# An antibody Fv on a bacterial RidA family protein

The target is a RidA family protein from Bacteria, and the binder is an antibody Fv.

Target (its residues are written without a prefix): MRVQFGDTVLLLISGTASVGPNGESLHPGDLRRQARRTFDNIKALLHSEAADWHDVVRTTVYLADMRDYDAFNEVRNAFYREETLIPFPASTCVEARLCRPDLLVEIEAMAVIPANRRA

Starting binder (H: heavy chain, L: light chain, each numbered sequentially): VH: EVQLVESGAEVKKPGASVKVSCKASGYNFLVYDIHWVRQAPGQRLEWMGWIKPLYDIPKYSQKFQDRVTITRDTSASTAYMELSSLRSEDTAIYYCARMPASVNPSTGYPSDFDVNYWGQGTLVTVSS VL: QSALTQPASVSGSPGQSITISCTGTSSDAGGLDYVSWFQQHPGKAPKLMLYDLDLRPSGVSSRFSGSKSGNTASLTISGLQAEDEADYYCSSYASFSPGVFGGGTKLTVL

Here is the predicted structure of the unmutated complex.
Amino acid sequence: MRVQFGDTVLLLISGTASVGPNGESLHPGDLRRQARRTFDNIKALLHSEAADWHDVVRTTVYLADMRDYDAFNEVRNAFYREETLIPFPASTCVEARLCRPDLLVEIEAMAVIPANRRA
Amino acid sequence: EVQLVESGAEVKKPGASVKVSCKASGYNFLVYDIHWVRQAPGQRLEWMGWIKPLYDIPKYSQKFQDRVTITRDTSASTAYMELSSLRSEDTAIYYCARMPASVNPSTGYPSDFDVNYWGQGTLVTVSS
Amino acid sequence: QSALTQPASVSGSPGQSITISCTGTSSDAGGLDYVSWFQQHPGKAPKLMLYDLDLRPSGVSSRFSGSKSGNTASLTISGLQAEDEADYYCSSYASFSPGVFGGGTKLTVL
């Protein structure tokens, strides 16, 4: 979803999870692989809007089990360092029952880009 | 379709520099990372670095960080890799590559994840 | 610095299955979850065959599959064909050093 305010566009990235090209769940039961896939999927969605993770200002993370938080955070920090993000997006992480039983993490994101940027 | 076309082969003397170009077409050059990988004769593939073209942010392999410079020209949709202080062991084929896949517009899900597009390779020969 | 170890060569007959291994050190164990496999024919750029350990890009035959056990990732090619004769490289991202490649494995189809 794009919302334009003058020269600025707010990108609202809906909840994204570890899914493949045909919408199938990937890496069931494997939180670390699911987390990395989710970050890569968000990267692809950002690219379709002429944006990248450097434009992301906030994420909300939904974990099926908060006991997975440390493993999730290790993957997140590795991804953010690989992408050379400075600073990291603001984040809230909460426990929630996800829409599919084989998904362990879901992330939504907000990004800000200039209105003259083209896909 | 997506294409990466590299500059032609080069012959250089030790101590010189070489700058290889990689012209992209068929996609939005600004938002996909461009990687540089080389391969000496009979040797393994060796990652040199990448660039985020939109932000002009490069990242370099520790092995090459003091001799490699990766840049881009957004108006020409072209990335460059410059390797200085050339030695005979720098004789190799130099490739550029793009990752990752695009989003499927019909489903809104990512499509063709990890479809790599590679340039044809640029042979750089360093000889006295 | 960590290196991925591959056998120098493997061989098989048409129709057989073969497996190529890619062994990391204990410091590489987490990175093996993200192993990619590349096929390279002589004089050609590498082609991505597998990513995320066991996922196939669009257009890659289902004869190619991946797995992991401990510190070893494996590429399995079933129904071996003459055109599978090539060099195969594994690659994983070590923490903070993406693009680590194995030494390559020459597959010969007899």
């Amino acid at each position: 979803m794009r919302v334009q305010f003058g020269d600025t566009v707010l990108l609202l990235i809906s909840g994204t999870a570890s899914v493949g090209p045909n919408g199938e769940s990937l890496h069931p039961g494997d939180l670390r692989r699911q987390a990395r896939r989710t970050f890569d999927n968000i990267k692809a969605l950002l690219h379709s809007e002429a944006a990248d993770w450097h434009d992301v200002v906030r994420t909300t993370v939904y974990l099926a089990d908060m006991r997975d938080y440390d493993a999730f955070n290790e993957v997140r920090n590795a991804f953010y360092r690989e992408e050379t993000l400075i600073p990291f997006p603001a984040s809230t992480c909460v426990e929630a029952r996800l829409c599919r039983p084989d998904l362990l993490v879901e992330i939504e994101a907000m990004a800000v880009i200039p209105a003259n940027r083209r896909a | 379709e997506v294409q990466l076309v590299e500059s032609g082969a080069e012959v250089k003397k030790p101590g010189a520099s070489v700058k290889v170009s990689c012209k992209a077409s068929g996609y939005n050059f600004l938002v996909y990372d461009i990687h540089w990988v080389r391969q000496a004769p009979g040797q393994r593939l060796e990652w040199m670095g990448w660039i985020k073209p939109l932000y002009d942010i490069p990242k370099y392999s520790q092995k090459f960080q003091d001799r490699v410079t990766i840049t881009r020209d957004t108006s020409a949709s072209t990335a460059y890799m410059e390797l200085s202080s050339l030695r005979s062991e720098d004789t190799a084929i130099y490739y550029c590559a793009r990752m990752p896949a695009s989003v499927n517009p019909s489903t809104g899900y990512p499509s063709d994840f990890d479809v790599n597009y590679w340039g044809q390779g640029t042979l750089v020969t360093v000889s006295s | 610095q960590s290196a991925l170890t591959q056998p120098a060569s493997v061989s098989g007959s048409p129709g057989q299955s073969i497996t190529i291994s890619c062994t990391g050190t204990s410091s590489d164990a987490g990175g093996l979850d993200y192993v990619s496999w590349f096929q390279q024919h002589p004089g050609k750029a590498p082609k991505l065959m597998l990513y995320d350990l066991d996922l196939r890009p669009s257009g890659v035959s289902s004869r190619f599959s991946g797995s992991k056990s401990g510190n070893t990732a494996s590429l399995t090619i079933s129904g071996l064909q003459a055109e599978d004769e090539a060099d195969y490289y594994c690659s994983s991202y070590a923490s903070f050093s993406p693009g680590v490649f194995g030494g390559g494995t020459k597959l010969t189809v007899l």

The contacts described here come from predicted structures, and the verdicts on binding are computed from those same models, not measured.

## CDR-H1 beside H47 and A119

The first mutant carries two edits in CDR-H1, H:N28R and H:Y32D. In the starting design, the H:N28 side chain hydrogen-bonds to the backbone of R118 and rests against A119, while H:Y32 lies against H47. Together the edits are predicted to boost binding, and both enter the baseline. H:R28 stays against A119 but now hydrogen-bonds to the backbone of H47, and H:D32 replaces the tyrosine's packing with a hydrogen bond to H47. A likely reason is that a small acidic side chain suits a histidine neighbor, though the pair of edits leaves the credit shared.

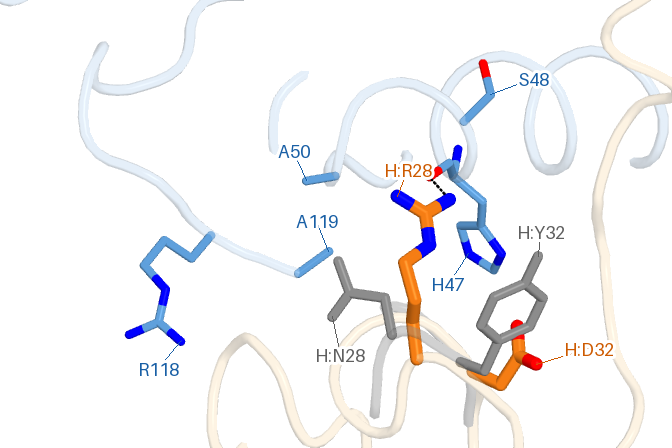
Close-up of H:N28R and H:Y32D near H47, S48, A50, R118 and A119, with the old side chains in gray, the new ones in orange and the target's residues in blue. Only one of the repeated predictions is pictured each time, with dashes for its possible hydrogen bonds; a bond that most other predictions lack is treated as absent in the text.

## CDR-L1 over the arginine helix

The next mutant edits the light chain: L:Y34F in CDR-L1 and L:S97T in CDR-L3. L:Y34 lies across R32, R33 and R36, and its side chain hydrogen-bonds to the backbone of R32. L:S97 only comes near E82. Computed binding is essentially unchanged, so the baseline keeps its tyrosine and serine. L:F34 still covers the same arginines without the hydrogen bond, and L:T97 touches nothing. Nearby, the L:G30 backbone gains a hydrogen bond to R32 and L:D33 a salt bridge with it, which may offset the lost hydroxyl.

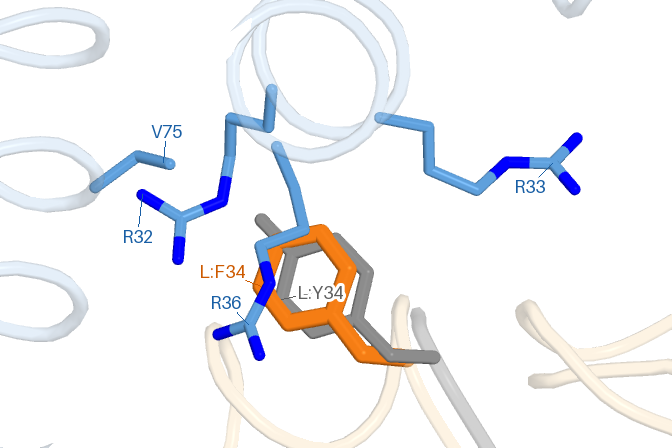
Close-up of L:Y34F near R32, R33, R36 and V75.

L:Y34F appears again in the following mutant, now paired with L:P57A in CDR-L2, where the proline has no contact with the target. This time predicted affinity rises, and both edits join the baseline. L:F34 lies over R32, R33 and R36 and also reaches V75; the new bonds from L:G30 and L:D33 to R32 form here too. L:A57 touches nothing, as before. Because L:Y34F made little difference with another partner, the gain can't be assigned to it alone, and the contacts don't settle the matter.

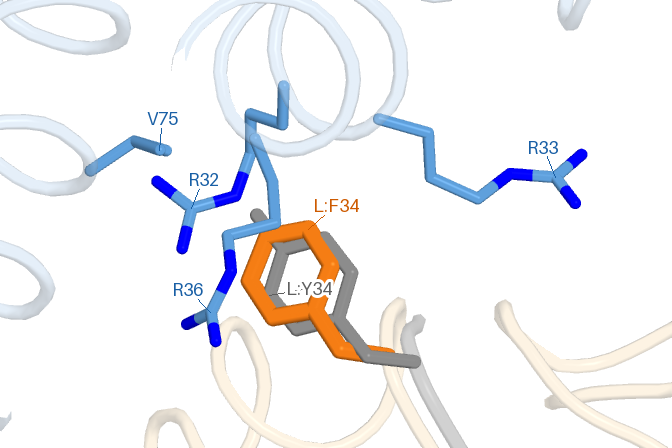
Close-up of L:Y34F near R32, R33, R36 and V75.

Another mutant combines H:P58A in CDR-H2 with L:V35L in CDR-L1. Neither original residue touches the target. The calculation sees no real difference, and the baseline is kept. The replacements make no contacts either; the one loss is the packing of L:L53 on R33. Little change is what one would expect from edits away from the contact surface.

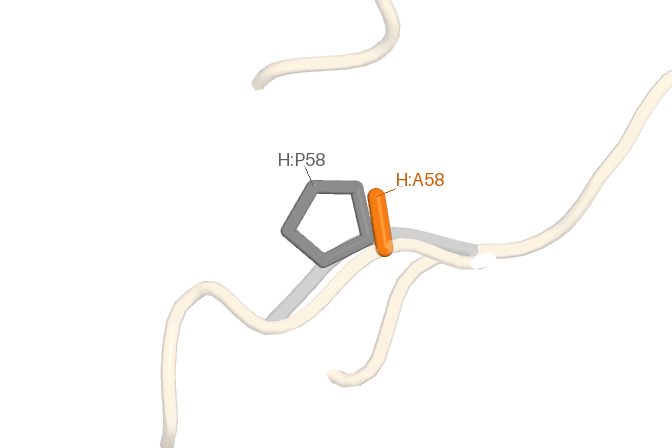
Close-up of H:P58A, with no target residue close enough to be drawn.

In the mutant that follows, the edits are L:G30D in CDR-L1 and L:S95K in CDR-L3. L:G30 holds R32 through its backbone, and L:S95 is out of contact. The pair is disfavored by the calculation, and the baseline stands. L:D30 does form a salt bridge with R32, but it also sits close to the acidic E74, and L:D33 loses its own salt bridge with R32. The new acid thus seems to replace an existing attraction while adding a repulsion. L:K95 remains out of contact.

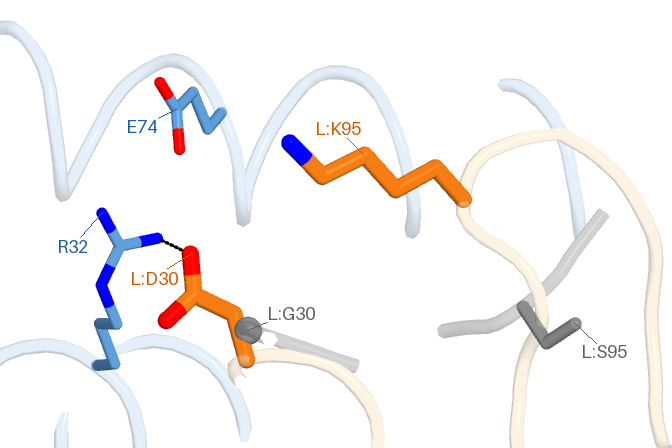
Close-up of L:G30D and L:S95K near R32 and E74.

## CDR-H2 at R117

Here the edits are H:L54E in CDR-H2 and L:A94L in CDR-L3. H:L54 rests on A51 and R117, while L:A94 merely approaches R36 and E82. Predicted affinity falls, and neither edit is kept. H:E54 forms a salt bridge with R117 but leaves A51. Elsewhere, H:L30 comes away from A119, and H:A101 loses both its packing on K43 and its backbone hydrogen bond to H47. The new salt bridge apparently doesn't pay for these losses. L:L94 gains no firm contact.

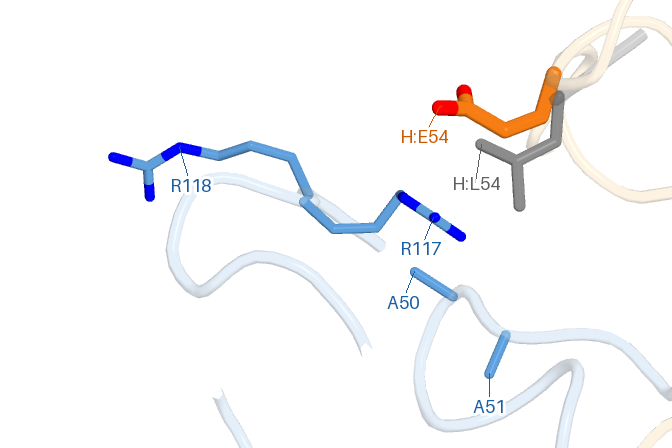
Close-up of H:L54E near A50, A51, R117 and R118.

## Light-chain aspartates facing arginine

Two aspartates change in this mutant, L:D33G in CDR-L1 and L:D52N in CDR-L2. L:D33 forms a salt bridge with R32 and lies on R33. L:D52 forms one with R37, hydrogen-bonds to and packs against H27, and holds R33 through its backbone. The double edit is predicted to diminish binding, so both aspartates remain in the baseline. L:G33 just grazes R33, and L:N52 keeps only the backbone bond to R33. The simplest inference is that neutral residues can't replace negative charges opposite arginines, though the two sites aren't separated.

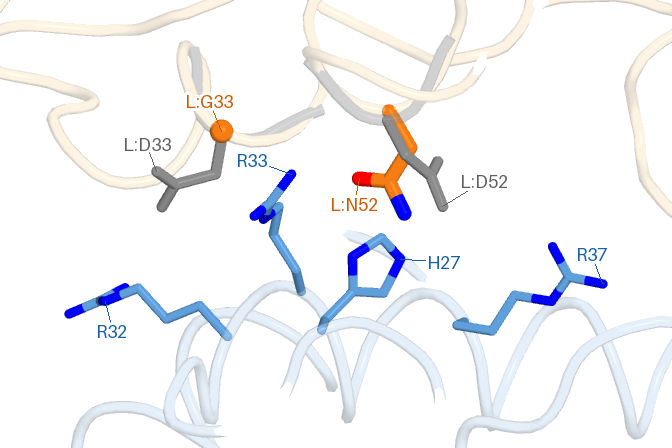
Close-up of L:D33G and L:D52N near H27, R32, R33 and R37.

## CDR-H1 and CDR-H3 across the central helix

Three edits come together next: H:D33Y in CDR-H1, H:Y109R in CDR-H3 and L:L53I in CDR-L2. H:D33 forms a salt bridge with K43, although D52 and E83 are also close. H:Y109 lies against P21, N22 and G23, and L:L53 against R33. Computed binding goes down sharply, and the baseline is unchanged. The whole binder shifts on the target. H:Y33 packs against H47 and hydrogen-bonds to D52 and E83, but the salt bridge with K43 is gone, and neither H:R109 nor L:I53 holds a contact. Losing the aromatic contact at H:109 may contribute, but the shift blurs any single cause.

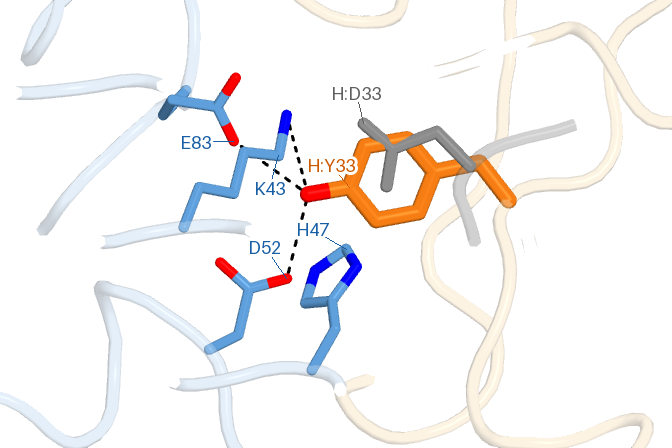
Close-up of H:D33Y near K43, H47, D52 and E83.

The next trio is H:L54W in CDR-H2, H:V103I in CDR-H3 and L:L53I in CDR-L2. H:L54 touches A51 and R117, H:V103 sits on A44 and L45, and L:L53 lies on R33. The combination is strongly disfavored by the calculation, leaving the baseline as it was. H:W54 keeps R117 but loses A51. H:I103 adds S48 to its neighbors, and L:I53 stays on R33. H:A101 again loses K43 and its backbone bond to H47. The larger side chains may disturb the fit around them, but the contacts don't show which one matters.

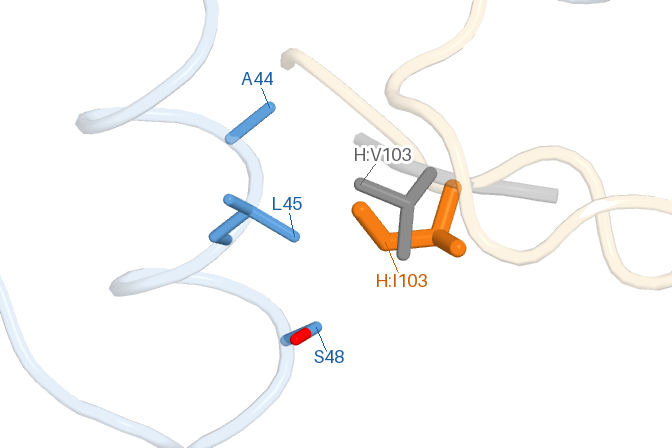
Close-up of H:V103I near A44, L45 and S48.

H:D32Y in CDR-H1 restores the starting tyrosine, and it comes with H:N116G in CDR-H3. In the baseline H:D32 hydrogen-bonds to H47, while H:N116 has no target contact. Predicted affinity falls steeply, and the baseline retains both residues. H:Y32 makes only marginal contact with H47, H:G116 makes none, and H:A101 loses its backbone bond to H47. Loss of the aspartate's polar contact is a plausible cause, but a glycine can also loosen a loop, so the blame stays shared.

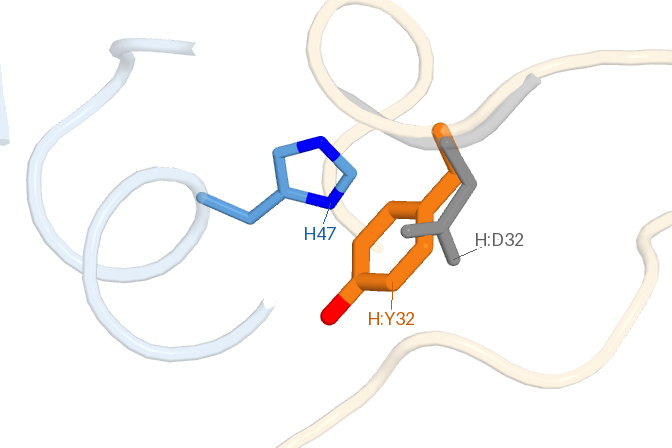
Close-up of H:D32Y near H47.

Two CDR-H3 edits follow, H:V103I and H:F113Y. H:V103 packs against A44 and L45, and H:F113 against P21 and R37. Binding is predicted to diminish, and the baseline keeps valine and phenylalanine. H:I103 reaches S48 as well, and H:Y113 holds the same neighbors as the phenylalanine. The direct contacts therefore don't explain the drop. Around them, H:A101 leaves K43 and H:P110 leaves V19 and G20, perhaps because the loop has to adjust to the added bulk.

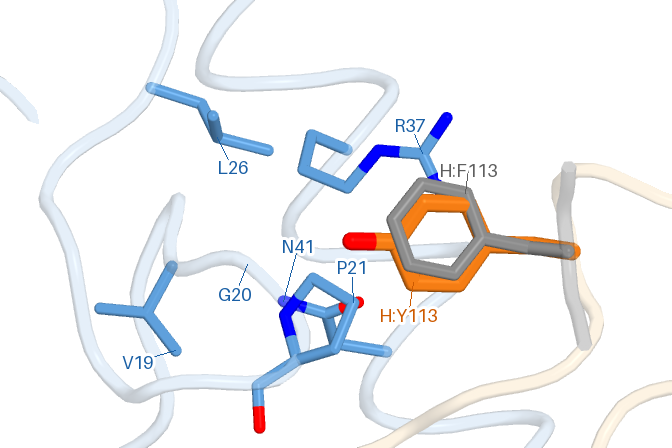
Close-up of H:F113Y near V19, G20, P21, L26, R37 and N41.

## CDR-H1 against the C-terminal tail

This mutant joins H:L30R in CDR-H1, H:P58A in CDR-H2 and H:V115K in CDR-H3. H:L30 rests on A119; H:P58 and H:V115 touch nothing. The set is favored by the calculation, and all three edits are carried forward. H:R30 keeps the contact with A119 and adds a side-chain hydrogen bond to the backbone of R118. H:A58 and H:K115 remain off the target. A long polar side chain that can both pack and hydrogen-bond offers a reasonable explanation, but H:L30R was not tested alone.

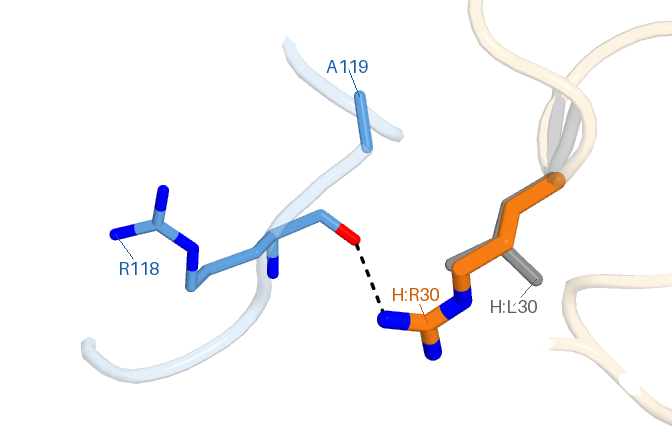
Close-up of H:L30R near R118 and A119.

## Aromatic residues of the heavy chain

The edits are now H:W50N in CDR-H2 and H:Y109I in CDR-H3. H:W50 lies against E83 and T84, and H:Y109 against P21, N22 and G23. Together they cause a large fall in computed binding, and the baseline holds. H:N50 reaches nothing, while H:I109 touches only P21. Each replacement is smaller and not aromatic, so lost contact surface is the likely reason, with no way to apportion it between the sites.

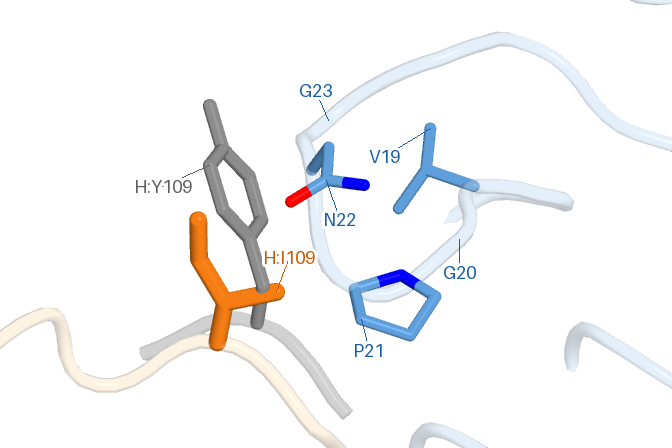
Close-up of H:Y109I near V19, G20, P21, N22 and G23.

The following mutant has H:V31F in CDR-H1, H:Y55W in CDR-H2 and L:Y93R in CDR-L3. H:V31 packs on H47 and A119 and bonds to H47 through its backbone. H:Y55 hydrogen-bonds to D55 and to the backbone of D52, and lies against both and H54. L:Y93 hydrogen-bonds to R36 and packs on it and E82. The trio is predicted to weaken binding, and none of it is retained. H:F31 keeps its contacts and adds A50, but H:W55 loses the hydrogen bonds and D52. L:R93 places a positive charge beside R36, a probable source of repulsion.

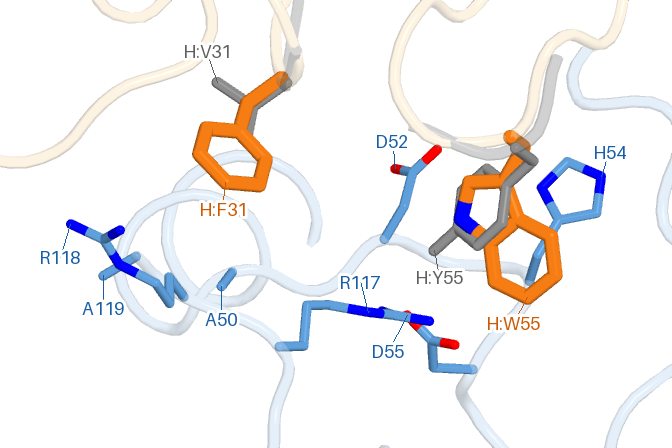
Close-up of H:V31F and H:Y55W near A50, D52, H54, D55, R117, R118 and A119.

## CDR-H1 and the light chain revisited

H:R30W in CDR-H1 is combined with L:D52Q and L:L53N in CDR-L2. H:R30 hydrogen-bonds to the backbone of R118 and rests on A119. L:D52 has its salt bridge with R37 and its contacts with H27 and R33, while L:L53 sits only loosely by R33. Computed binding drops by a large margin, and the baseline remains. H:W30 loses the target entirely. L:Q52 hydrogen-bonds to H27 and R37 and keeps its backbone bond to R33, but a neutral side chain can't form the salt bridge. L:N53 is no closer than the leucine was.

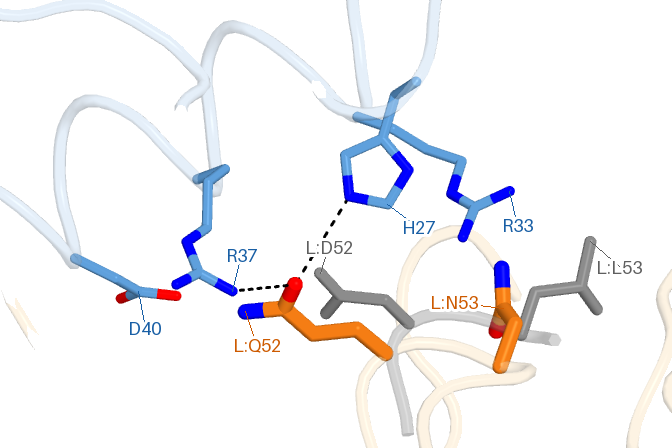
Close-up of L:D52Q and L:L53N near H27, R33, R37 and D40.

H:F113Y returns, this time with L:Y93D in CDR-L3. H:F113 packs on P21 and R37; L:Y93 hydrogen-bonds to R36 and lies against it and E82. The calculation finds the mutant about equal to the baseline, which is left unaltered. H:Y113 keeps R37 but loses P21, whereas L:D93 exchanges the tyrosine's contacts for a salt bridge with R36. That opposite charge may balance the packing given up.

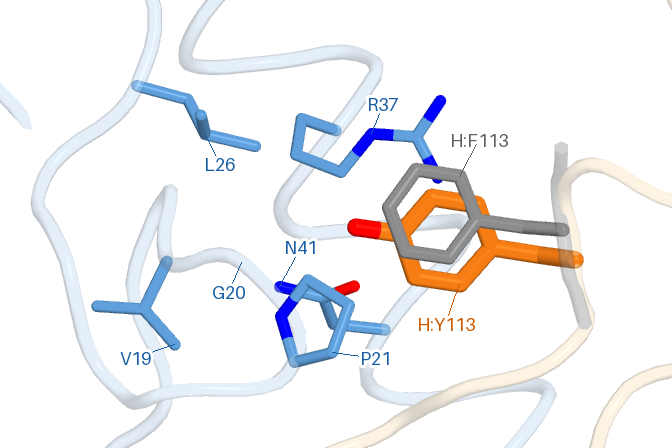
Close-up of H:F113Y near V19, G20, P21, L26, R37 and N41.

## The resulting Fv

The best design is the baseline set by the mutant with H:L30R, H:P58A and H:V115K. It also carries H:N28R, H:Y32D, L:Y34F and L:P57A, and its predicted binding is far better than that of the starting design.

Final binder: VH: EVQLVESGAEVKKPGASVKVSCKASGYRFRVDDIHWVRQAPGQRLEWMGWIKPLYDIAKYSQKFQDRVTITRDTSASTAYMELSSLRSEDTAIYYCARMPASVNPSTGYPSDFDKNYWGQGTLVTVSS VL: QSALTQPASVSGSPGQSITISCTGTSSDAGGLDFVSWFQQHPGKAPKLMLYDLDLRASGVSSRFSGSKSGNTASLTISGLQAEDEADYYCSSYASFSPGVFGGGTKLTVL

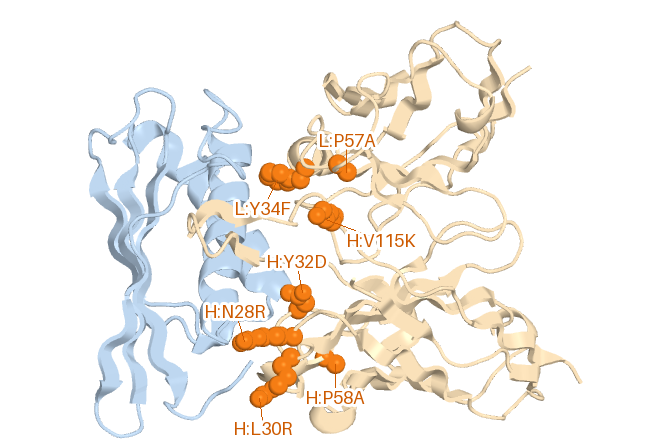
The whole final complex, with the target in pale blue, the binder in pale orange and the side chains that differ from the start as orange spheres.

## What this target wants from a binder

In the heavy chain, the predictions favor long polar side chains at H:28 and H:30, where arginine can rest on A119 and, at H:30, also hydrogen-bond to the backbone of R118. At H:32 they favor aspartate beside H47: the mutant that gains it improves and the one that loses it declines, although each carries a second edit. Aspartate at H:33 fits K43, and the tyrosine tried there came with a shifted pose.

CDR-H2 and CDR-H3 appear to need shape as much as charge. The models favor keeping tryptophan at H:50, tyrosine at H:55 and H:109, and leucine at H:54, where neither glutamate nor tryptophan belonged to a successful combination. Valine at H:103 is the safer choice, since isoleucine appeared only in weaker mutants. Tyrosine at H:113 is less clear, being neutral in one pairing and unfavorable in another.

The light chain faces R32, R33, R36 and R37, so acidic residues are favored at L:33 and L:52. Neither asparagine nor glutamine at L:52 keeps the salt bridge with R37, and both came in mutants with weaker predicted binding. More acid is not always better, as L:G30D suggests near E74. Phenylalanine is acceptable at L:34, and L:93 seems to suit tyrosine or possibly aspartate. Arginine there is best avoided. Most of these edits were tested in company, so each preference is a prediction still to be tested alone.